The target is an intradiol ring-cleavage dioxygenase from bacteria, and the sequence shown may be one domain of it. Enzymes of this family use iron to open the aromatic ring of catechols between the two hydroxyl groups.

Target sequence: MREPALAQAPLAATPECHDGDTATVRQTEGPFFKPSSPERAELIEPGMAGQPIELVGFVLARACRPVANALVDLWQADANGDYDNSGFRLRGHVRADTEGRYRFRTVVPGAYEGRTRHFHVKVAPPAGRLLTTQLYFPGEPKNARDGLFRKELLIRTAKNEGWLAGRFDFVLDMR

The site is built from loops: R26 to F32, N80 to D82 with nearby N85, Y112 to R115, and D146 to L148. It mixes greasy and aromatic surface (P31, F32, Y112, L148) with charged residues of both signs (R26, R115, E29, D82, E113).

The binder is a 76-residue minibinder. Its helix 2 carries most of the interface, with a loop before it and the start of helix 3 adding contacts at the edges.

Starting sequence: MKKEYNRDKGGELLTEEELRIYAGEYLRNYLKKNGKKLTSKVKKKFKKFFKKNLESVTVKNAEEFAKKFAKIEFGI

Here is the predicted structure of the unmutated complex.
Amino acid sequence: MREPALAQAPLAATPECHDGDTATVRQTEGPFFKPSSPERAELIEPGMAGQPIELVGFVLARACRPVANALVDLWQADANGDYDNSGFRLRGHVRADTEGRYRFRTVVPGAYEGRTRHFHVKVAPPAGRLLTTQLYFPGEPKNARDGLFRKELLIRTAKNEGWLAGRFDFVLDMR
Amino acid sequence: MKKEYNRDKGGELLTEEELRIYAGEYLRNYLKKNGKKLTSKVKKKFKKFFKKNLESVTVKNAEEFAKKFAKIEFGI
């Protein structure tokens, strides 16, 4: 299988991150977080249903300073809107690199009753406060009907040869 | 205080709407396990049930609360 042609080389510093930029909005954990997820960026398993997406971005502090080795812990429903609560399918964590970059390869989560499509994520510097939040998808009709939806938490997306390329940069409230 | 009981496991205080959605996620999972659907009619009933019982619903009891509704509505 050919790796998606997502433009990794010009994954530039966040254009929206400026001096005085706003920290990423917190959201609720929800009921289905599981601690001790596997350390892995590759969440897709053989035969798994759903639209593949490569989610990339930076973990930044205030003033757009990269947060090396930040934890990014992701969990989500599968394409049918169901969580794996007995195991760890579609759950994993990574550490951001020296420039604060993180990446996951996964599937677009299904919407379910009362919730638009979303990722759950926890983000932490190596030492410091944990951010818990959710990420949302543009163009989803259910966004308008999901009481948790925040436009500040929209992933930027683009099609890339059978994959979706997704981008979101976290700004932690730290110096 | 009642608001203190509505903190999720990460310590974030939930609004009433957030708590209802939280409990509703348990409800949806439970109904699916038991072969039932969370239709718009059932959602409206759950919303009313939640509102009538808001004083007693917490993050800690949200799953039990959802199962109580399912027992009333579907006998499961």
């Amino acid at each position: 299988m050919r790796e998606p042609a997502l433009a990794q080389a010009p994954l530039a510093a966040t254009p929206e991150c400026h001096d005085g930029d706003t920290a990423t909005v917190r959201q609720t954990e929800g009921p289905f977080f599981k601690p001790s997820s596997p350390e892995r960026a590759e969440l897709i398993e053989p035969g798994m249903a759903g639209q593949p997406i490569e989610l990339v971005g930076f973990v930044l502090a205030r003033a757009c300073r990269p947060v090396a080795n930040a934890l990014v812990d992701l969990w989500q429903a599968d394409a049918n809107g169901d969580y794996d609560n007995s195991g760890f399918r579609l759950r994993g964590h990574v550490r951001a690199d020296t420039e604060g970059r993180y990446r996951f390869r996964t599937v677009v989560p299904g919407a379910y009753e009362g919730r638009t499509r979303h990722f759950h994520v926890k983000v932490a510097p190596p030492a410091g406060r944990l951010l818990t939040t959710q990420l949302y998808f543009p163009g989803e009709p259910k966004n308008a009907r999901d009481g948790l939806f925040r436009k500040e938490l929209l992933i930027r997306t683009a099609k890339n040869e059978g994959w979706l390329a997704g981008r979101f940069d976290f700004v932690l409230d730290m110096r | 205080m009642k608001k203190e009981y509505n903190r999720d496991k990460g310590g974030e205080l939930l609004t009433e709407e957030e708590l209802r959605i939280y409990a509703g996620e348990y409800l949806r999972n439970y109904l699916k396990k038991n072969g039932k659907k969370l239709t718009s009619k059932v959602k409206k009933k759950f919303k009313k049930f939640f509102k009538k019982n808001l004083e007693s619903v917490t993050v800690k009891n949200a799953e039990e609360f959802a199962k109580k509704f399912a027992k009333i509505e579907f006998g499961i």

Everything here is computed, not measured: the structures are models, and each binding change reflects how a structure prediction model rates that variant's interface. Each candidate is compared with the working design, meaning the best one so far.

The first candidate is Y22V+K32E, both on helix 2. Y22 packs against target G30 and P31, while K32 packs on target D82 and forms a salt bridge with it. Applied to this binder, Y22V+K32E is predicted to be detrimental to binding the target, so the working design stays as it is. The model is unsure where either new side chain sits. A likely factor is that E32 brings negative charge towards D82, but V22 also gives up an aromatic ring, and the two are not separated.

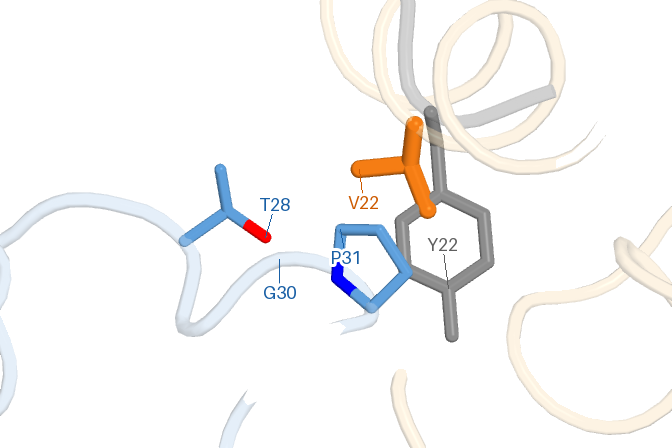
Y22V beside target T28, G30 and P31, with the old side chain in gray, the new one in orange and the target in blue. Each close-up shows one of several predicted models, with close polar atoms joined by dashes; the text goes by what most predictions agree on, which may be fewer bonds.

Next comes N29S+K32Y, again on helix 2. N29 packs on target F32, and K32 holds D82 as before. Incorporating N29S+K32Y is predicted to reduce affinity by a large margin, and neither change is kept. The new side chains have no reliable placement. Y32 cannot form the salt bridge with D82, which probably hurts, though S29 is also smaller than N29 and may share the blame.

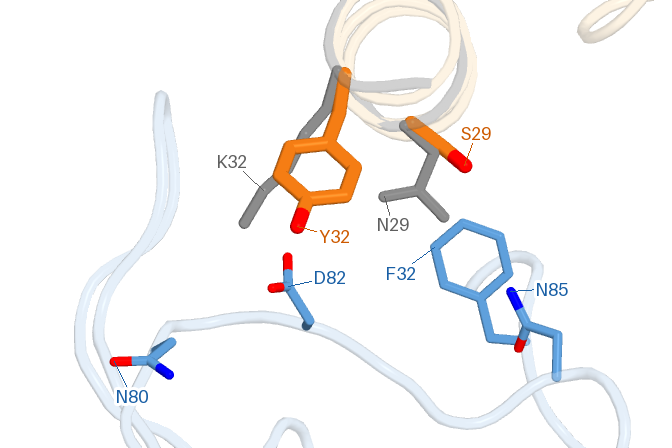
N29S and K32Y, laid onto the earlier design's pose, near target F32, N80, D82 and N85.

The next candidate is E25A+N29I. E25 sits mid-helix 2, where it packs on target P31, F32 and Y112, hydrogen-bonds to Y112 and forms a salt bridge with R115. N29 touches F32. The predicted effect of E25A+N29I on binding, judged against the working design, is a reduction, and the design is unchanged. The model does not place A25 or I29 with confidence. Alanine can replace neither the charge nor the side-chain hydrogen bond of E25, a plausible cause, but I29 may contribute.

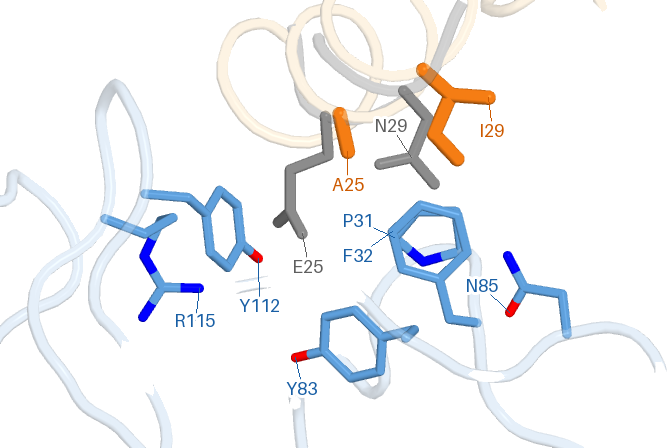
E25A and N29I near target P31, F32, Y83, N85, Y112 and R115.

E25F tests the same position alone, with the same starting contacts to P31, F32, Y112 and R115. The binder is changed by E25F, and what is predicted to follow for binding is impairment; E25 stays. F25 has no dependable pose. Phenylalanine could suit the greasy neighbors, but it has no charge to offer R115 and no polar group for Y112, which likely outweighs that.

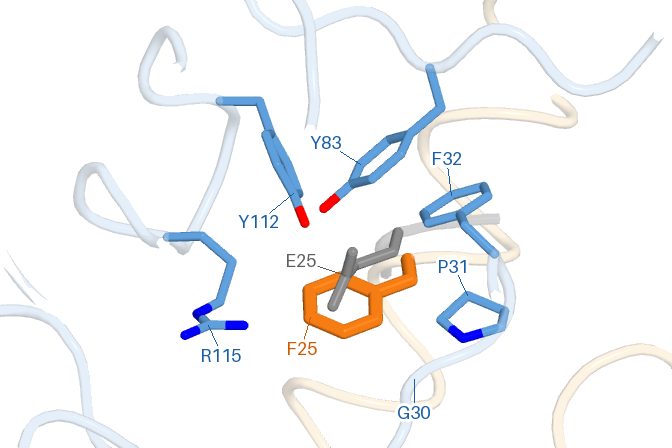
E25F among target G30, P31, F32, Y83, Y112 and R115.

The next candidate is E17D+K43E. E17, on helix 2, only grazes target G147, and K43, on helix 3, packs on target E113. Once E17D+K43E is introduced, the binder is predicted to become neither tighter nor weaker, and the changes are not carried forward. D17 makes no lasting contact, and E18 loses its packing on T28. E43 still packs on E113, now with like charges close together, while binder S40 gains a hydrogen bond to E113. That new bond may offset the repulsion.

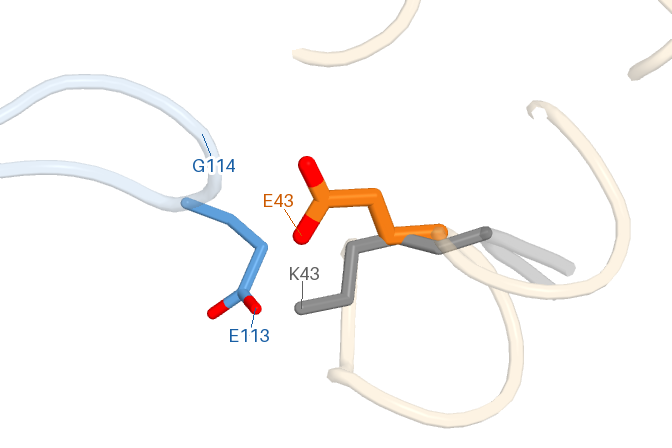
K43E beside target E113 and G114.

L14D is in the loop before helix 2, where L14 packs on target T28. Predicted affinity annotation (L14D): decline from the working design, which keeps L14. D14 has no settled position in the model. The likely reason is that a charged side chain replaces a greasy one that was making a packing contact.

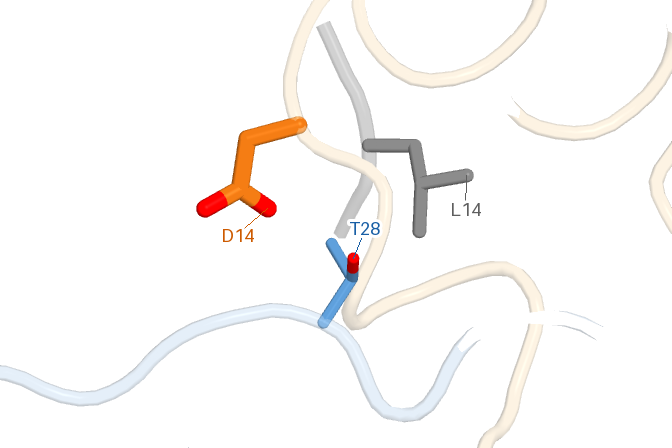
L14D, laid onto the earlier design's pose, next to target T28.

R28F is on helix 2. R28 hydrogen-bonds to the backbone of target G81, forms a salt bridge with D82 and packs on Y112. Applied to this binder, R28F is predicted to be neutral for binding the target, and R28 stays. F28 packs on Y112 and E113 but loses both polar contacts, and E18 no longer packs on T28. Ring-to-ring contact with Y112 may roughly make up for the losses.

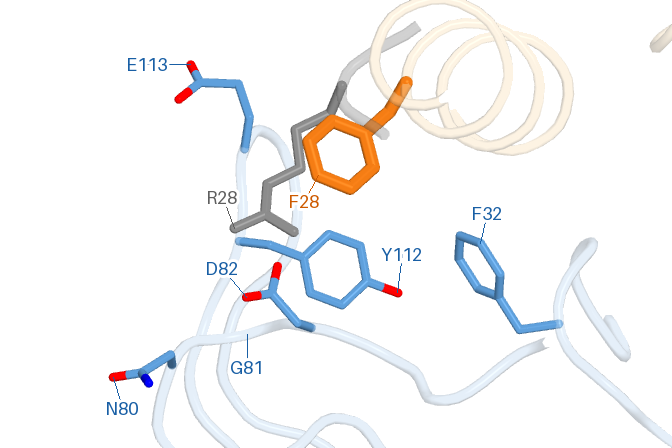
R28F near target F32, N80, G81, D82, Y112 and E113.

The next candidate is I21A+V59R. I21, on helix 2, packs on target G147 and L148; V59 is in a loop with no steady target contact. Incorporating I21A+V59R is predicted to reduce affinity strongly, and neither change is kept. Neither new side chain is placed reliably. A21 offers less greasy surface to L148, but the contacts do not show how much of the drop belongs to R59.

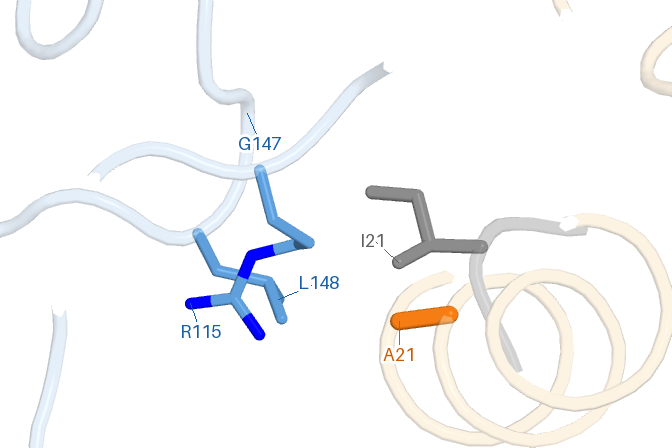
I21A beside target R115, G147 and L148.

R28H returns to position 28, where R28 reaches the G81 backbone, D82 and Y112. The predicted effect of R28H on binding, judged against the working design, is a large improvement, and H28 joins the working design. H28 keeps the hydrogen bond to the G81 backbone and the packing on Y112, but gives up the salt bridge with D82. K32 gains a hydrogen bond to the backbone of target N80 and still pairs with D82. Histidine probably suits the spot because it is both polar and aromatic.

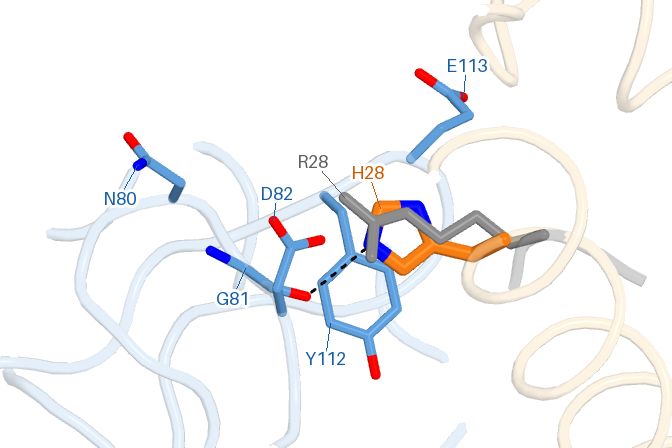
R28H near target N80, G81, D82, Y112 and E113.

Y22W enlarges the ring that packs on G30 and P31. The binder is changed by Y22W, and no net effect on binding is predicted; Y22 stays. W22 spreads over T28, E29, G30 and P31, but H28 loses its hydrogen bond to the G81 backbone. The wider packing and the lost bond may cancel out.

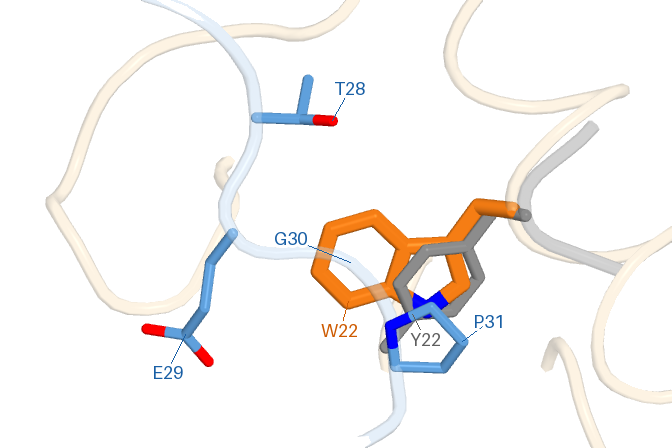
Y22W against target T28, E29, G30 and P31.

The next candidate is E18K+K32F. E18 packs on T28, while K32 bonds to the N80 backbone and both packs on and pairs with D82. Once E18K+K32F is introduced, the binder is predicted to become neither tighter nor weaker, and the design does not change. K18 moves its packing to L148, and F32 keeps only packing on D82. E12 now also packs on T28, and H28 hydrogen-bonds to D82, which may compensate for the lost salt bridge.

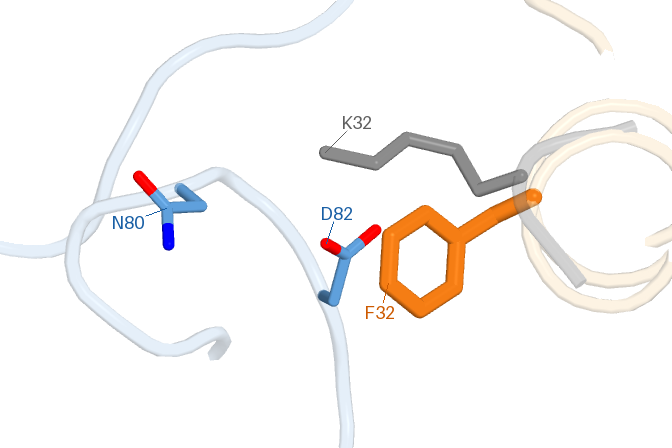
K32F near target N80 and D82.

E25D shortens the acid at position 25, which packs on P31, F32, Y112 and R115, hydrogen-bonds to Y112 and pairs with R115. Predicted affinity annotation (E25D): improvement over the working design, which now carries D25. D25 keeps the hydrogen bond to Y112 and the packing on P31, F32 and Y112, but loses R115. The contacts alone do not explain a gain; a more compact acid may simply fit better here.

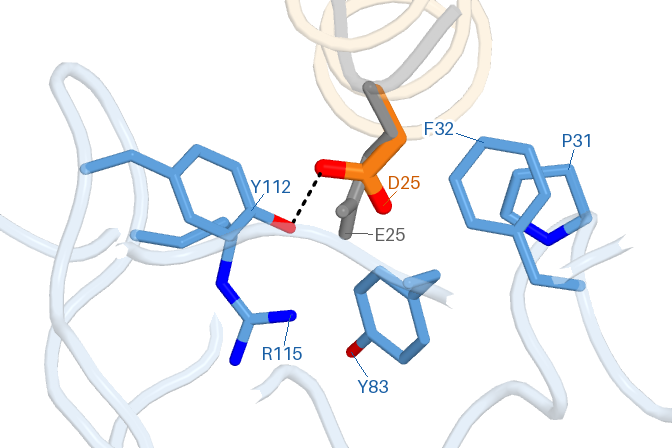
E25D among target P31, F32, Y83, Y112 and R115.

D25N keeps nearly the same size and shape while removing the charge from D25, which touches P31, F32 and Y112. Applied to this binder, D25N is predicted to be highly detrimental to binding the target, and D25 stays. The model cannot place N25 with confidence. Since the two side chains are so alike in size, the lost negative charge is the likeliest cause.

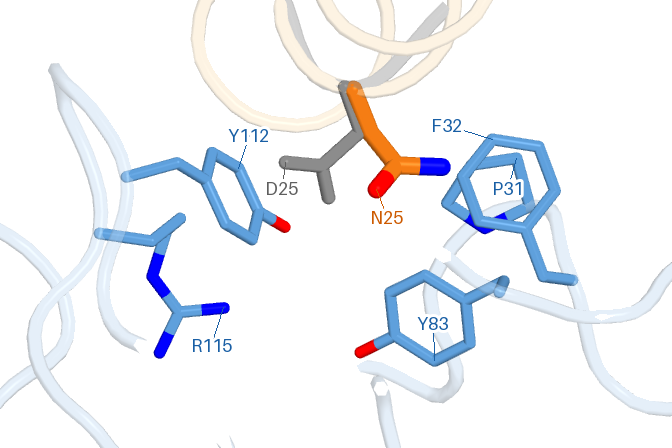
D25N, laid onto the earlier design's pose, near target P31, F32, Y83, Y112 and R115.

The next candidate is Y26F+T39I. Y26, on helix 2, packs on P31 and F32; T39, in a loop, just brushes E113. Incorporating Y26F+T39I is predicted to reduce affinity severely, and both original residues stay. Yet F26 still packs on P31 and F32, and I39 still brushes E113. The contacts do not explain the drop. Each change removes a hydroxyl, but nothing shows which one matters.

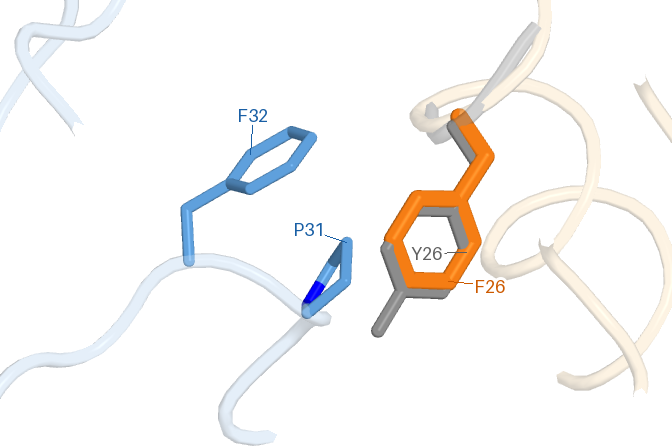
Y26F against target P31 and F32.

The next candidate is E12H+K43L. E12, in the loop before helix 2, pairs with target R26, and K43 packs on E113 and G114. The predicted effect of E12H+K43L on binding, judged against the working design, is an improvement, and both changes are carried forward. H12 packs on Q27 and T28 instead, and L43 still packs on E113. Binder D8 gains a hydrogen bond to T28 and packing on E29, despite like charges there, while E18 loses T28. The added contacts around T28 may help, but the two changes cannot be credited separately.

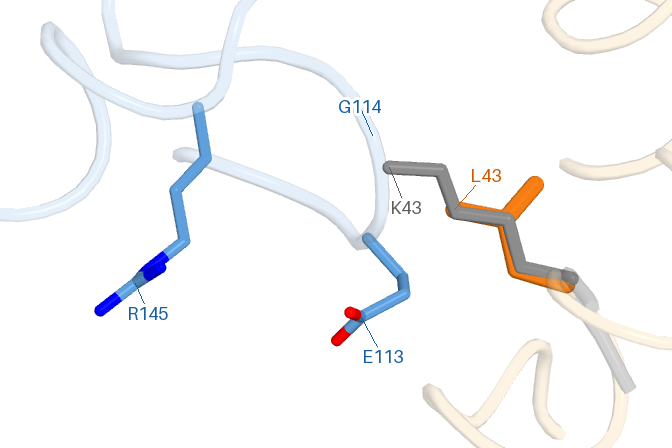
K43L beside target E113, G114 and R145.

I21A is now tried alone, with I21 packing on R115, G147 and L148. The binder is changed by I21A, and no net effect on binding is predicted; I21 stays. A21 keeps only L148, while H12 packs on R26 and E18 both packs on T28 and hydrogen-bonds to its backbone. Those gains may balance the lost greasy surface. The result also cautions against blaming I21A for the large drop seen alongside V59R, although the background differs.

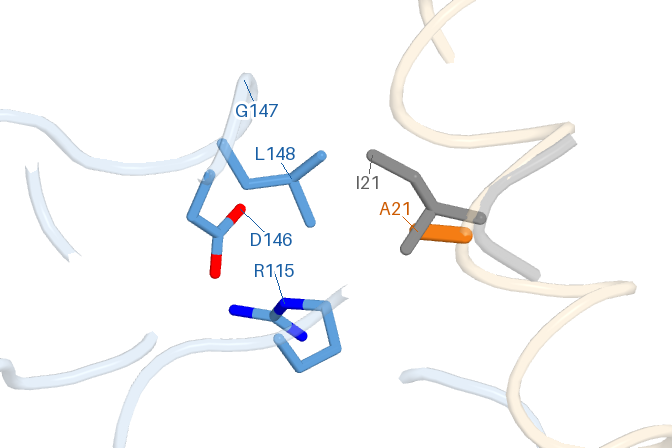
I21A near target R115, D146, G147 and L148.

K32R swaps one positive side chain for another where K32 bonds to the N80 backbone and packs on and pairs with D82. Once K32R is introduced, the binder is predicted to become neither tighter nor weaker, and K32 stays. R32 keeps the hydrogen bond and the salt bridge but not the packing, and D8 loses its packing on E29. Keeping the charge probably preserves most of what matters here.

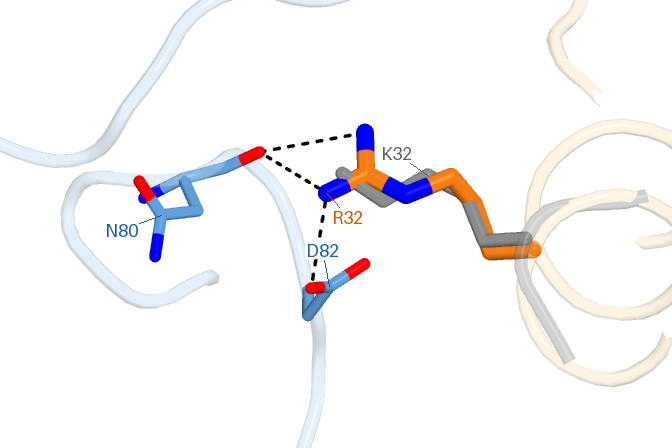
K32R beside target N80 and D82.

The overall best is therefore the starting design with R28H, E25D, E12H and K43L, predicted to bind far better than the start.

Final sequence: MKKEYNRDKGGHLLTEEELRIYAGDYLHNYLKKNGKKLTSKVLKKFKKFFKKNLESVTVKNAEEFAKKFAKIEFGI

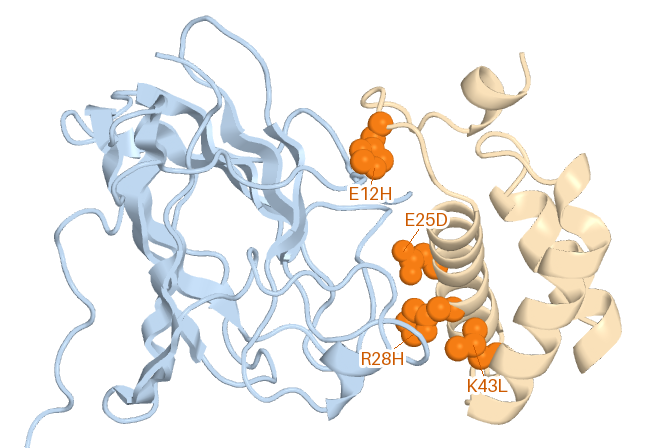
The whole final complex, with the target in pale blue, the binder in pale orange and the side chains that differ from the start as orange spheres.

What this target wants, as far as the predictions favor it, is a helix laid across P31, F32 and Y112 with polar groups at set points. Position 25 needs a compact acid: aspartate beats glutamate, while asparagine and phenylalanine both lose. Position 28 favors histidine, which combines a hydrogen bond to the G81 backbone with packing on Y112; arginine and phenylalanine rate lower. Position 32 is best kept positive to face D82. Arginine does as well as lysine, and phenylalanine is tolerated alongside E18K, but glutamate and tyrosine appear only in losing pairs.

Aromatic side chains suit positions 22 and 26, beside P31. Tryptophan matches tyrosine at 22, and Y26 is best left alone, though its one test was shared with T39I. N29, which packs on F32, is also safest kept, since both replacements came in losing pairs. Position 21 can shrink to alanine without predicted cost in the later design. At the edges, histidine at 12 and leucine at 43 are favored as a pair, with their separate shares unknown. Avoid putting a charge at position 14 or removing the one at 25, and do not judge a change by its contact count alone: E25D loses contacts and is still predicted to improve binding.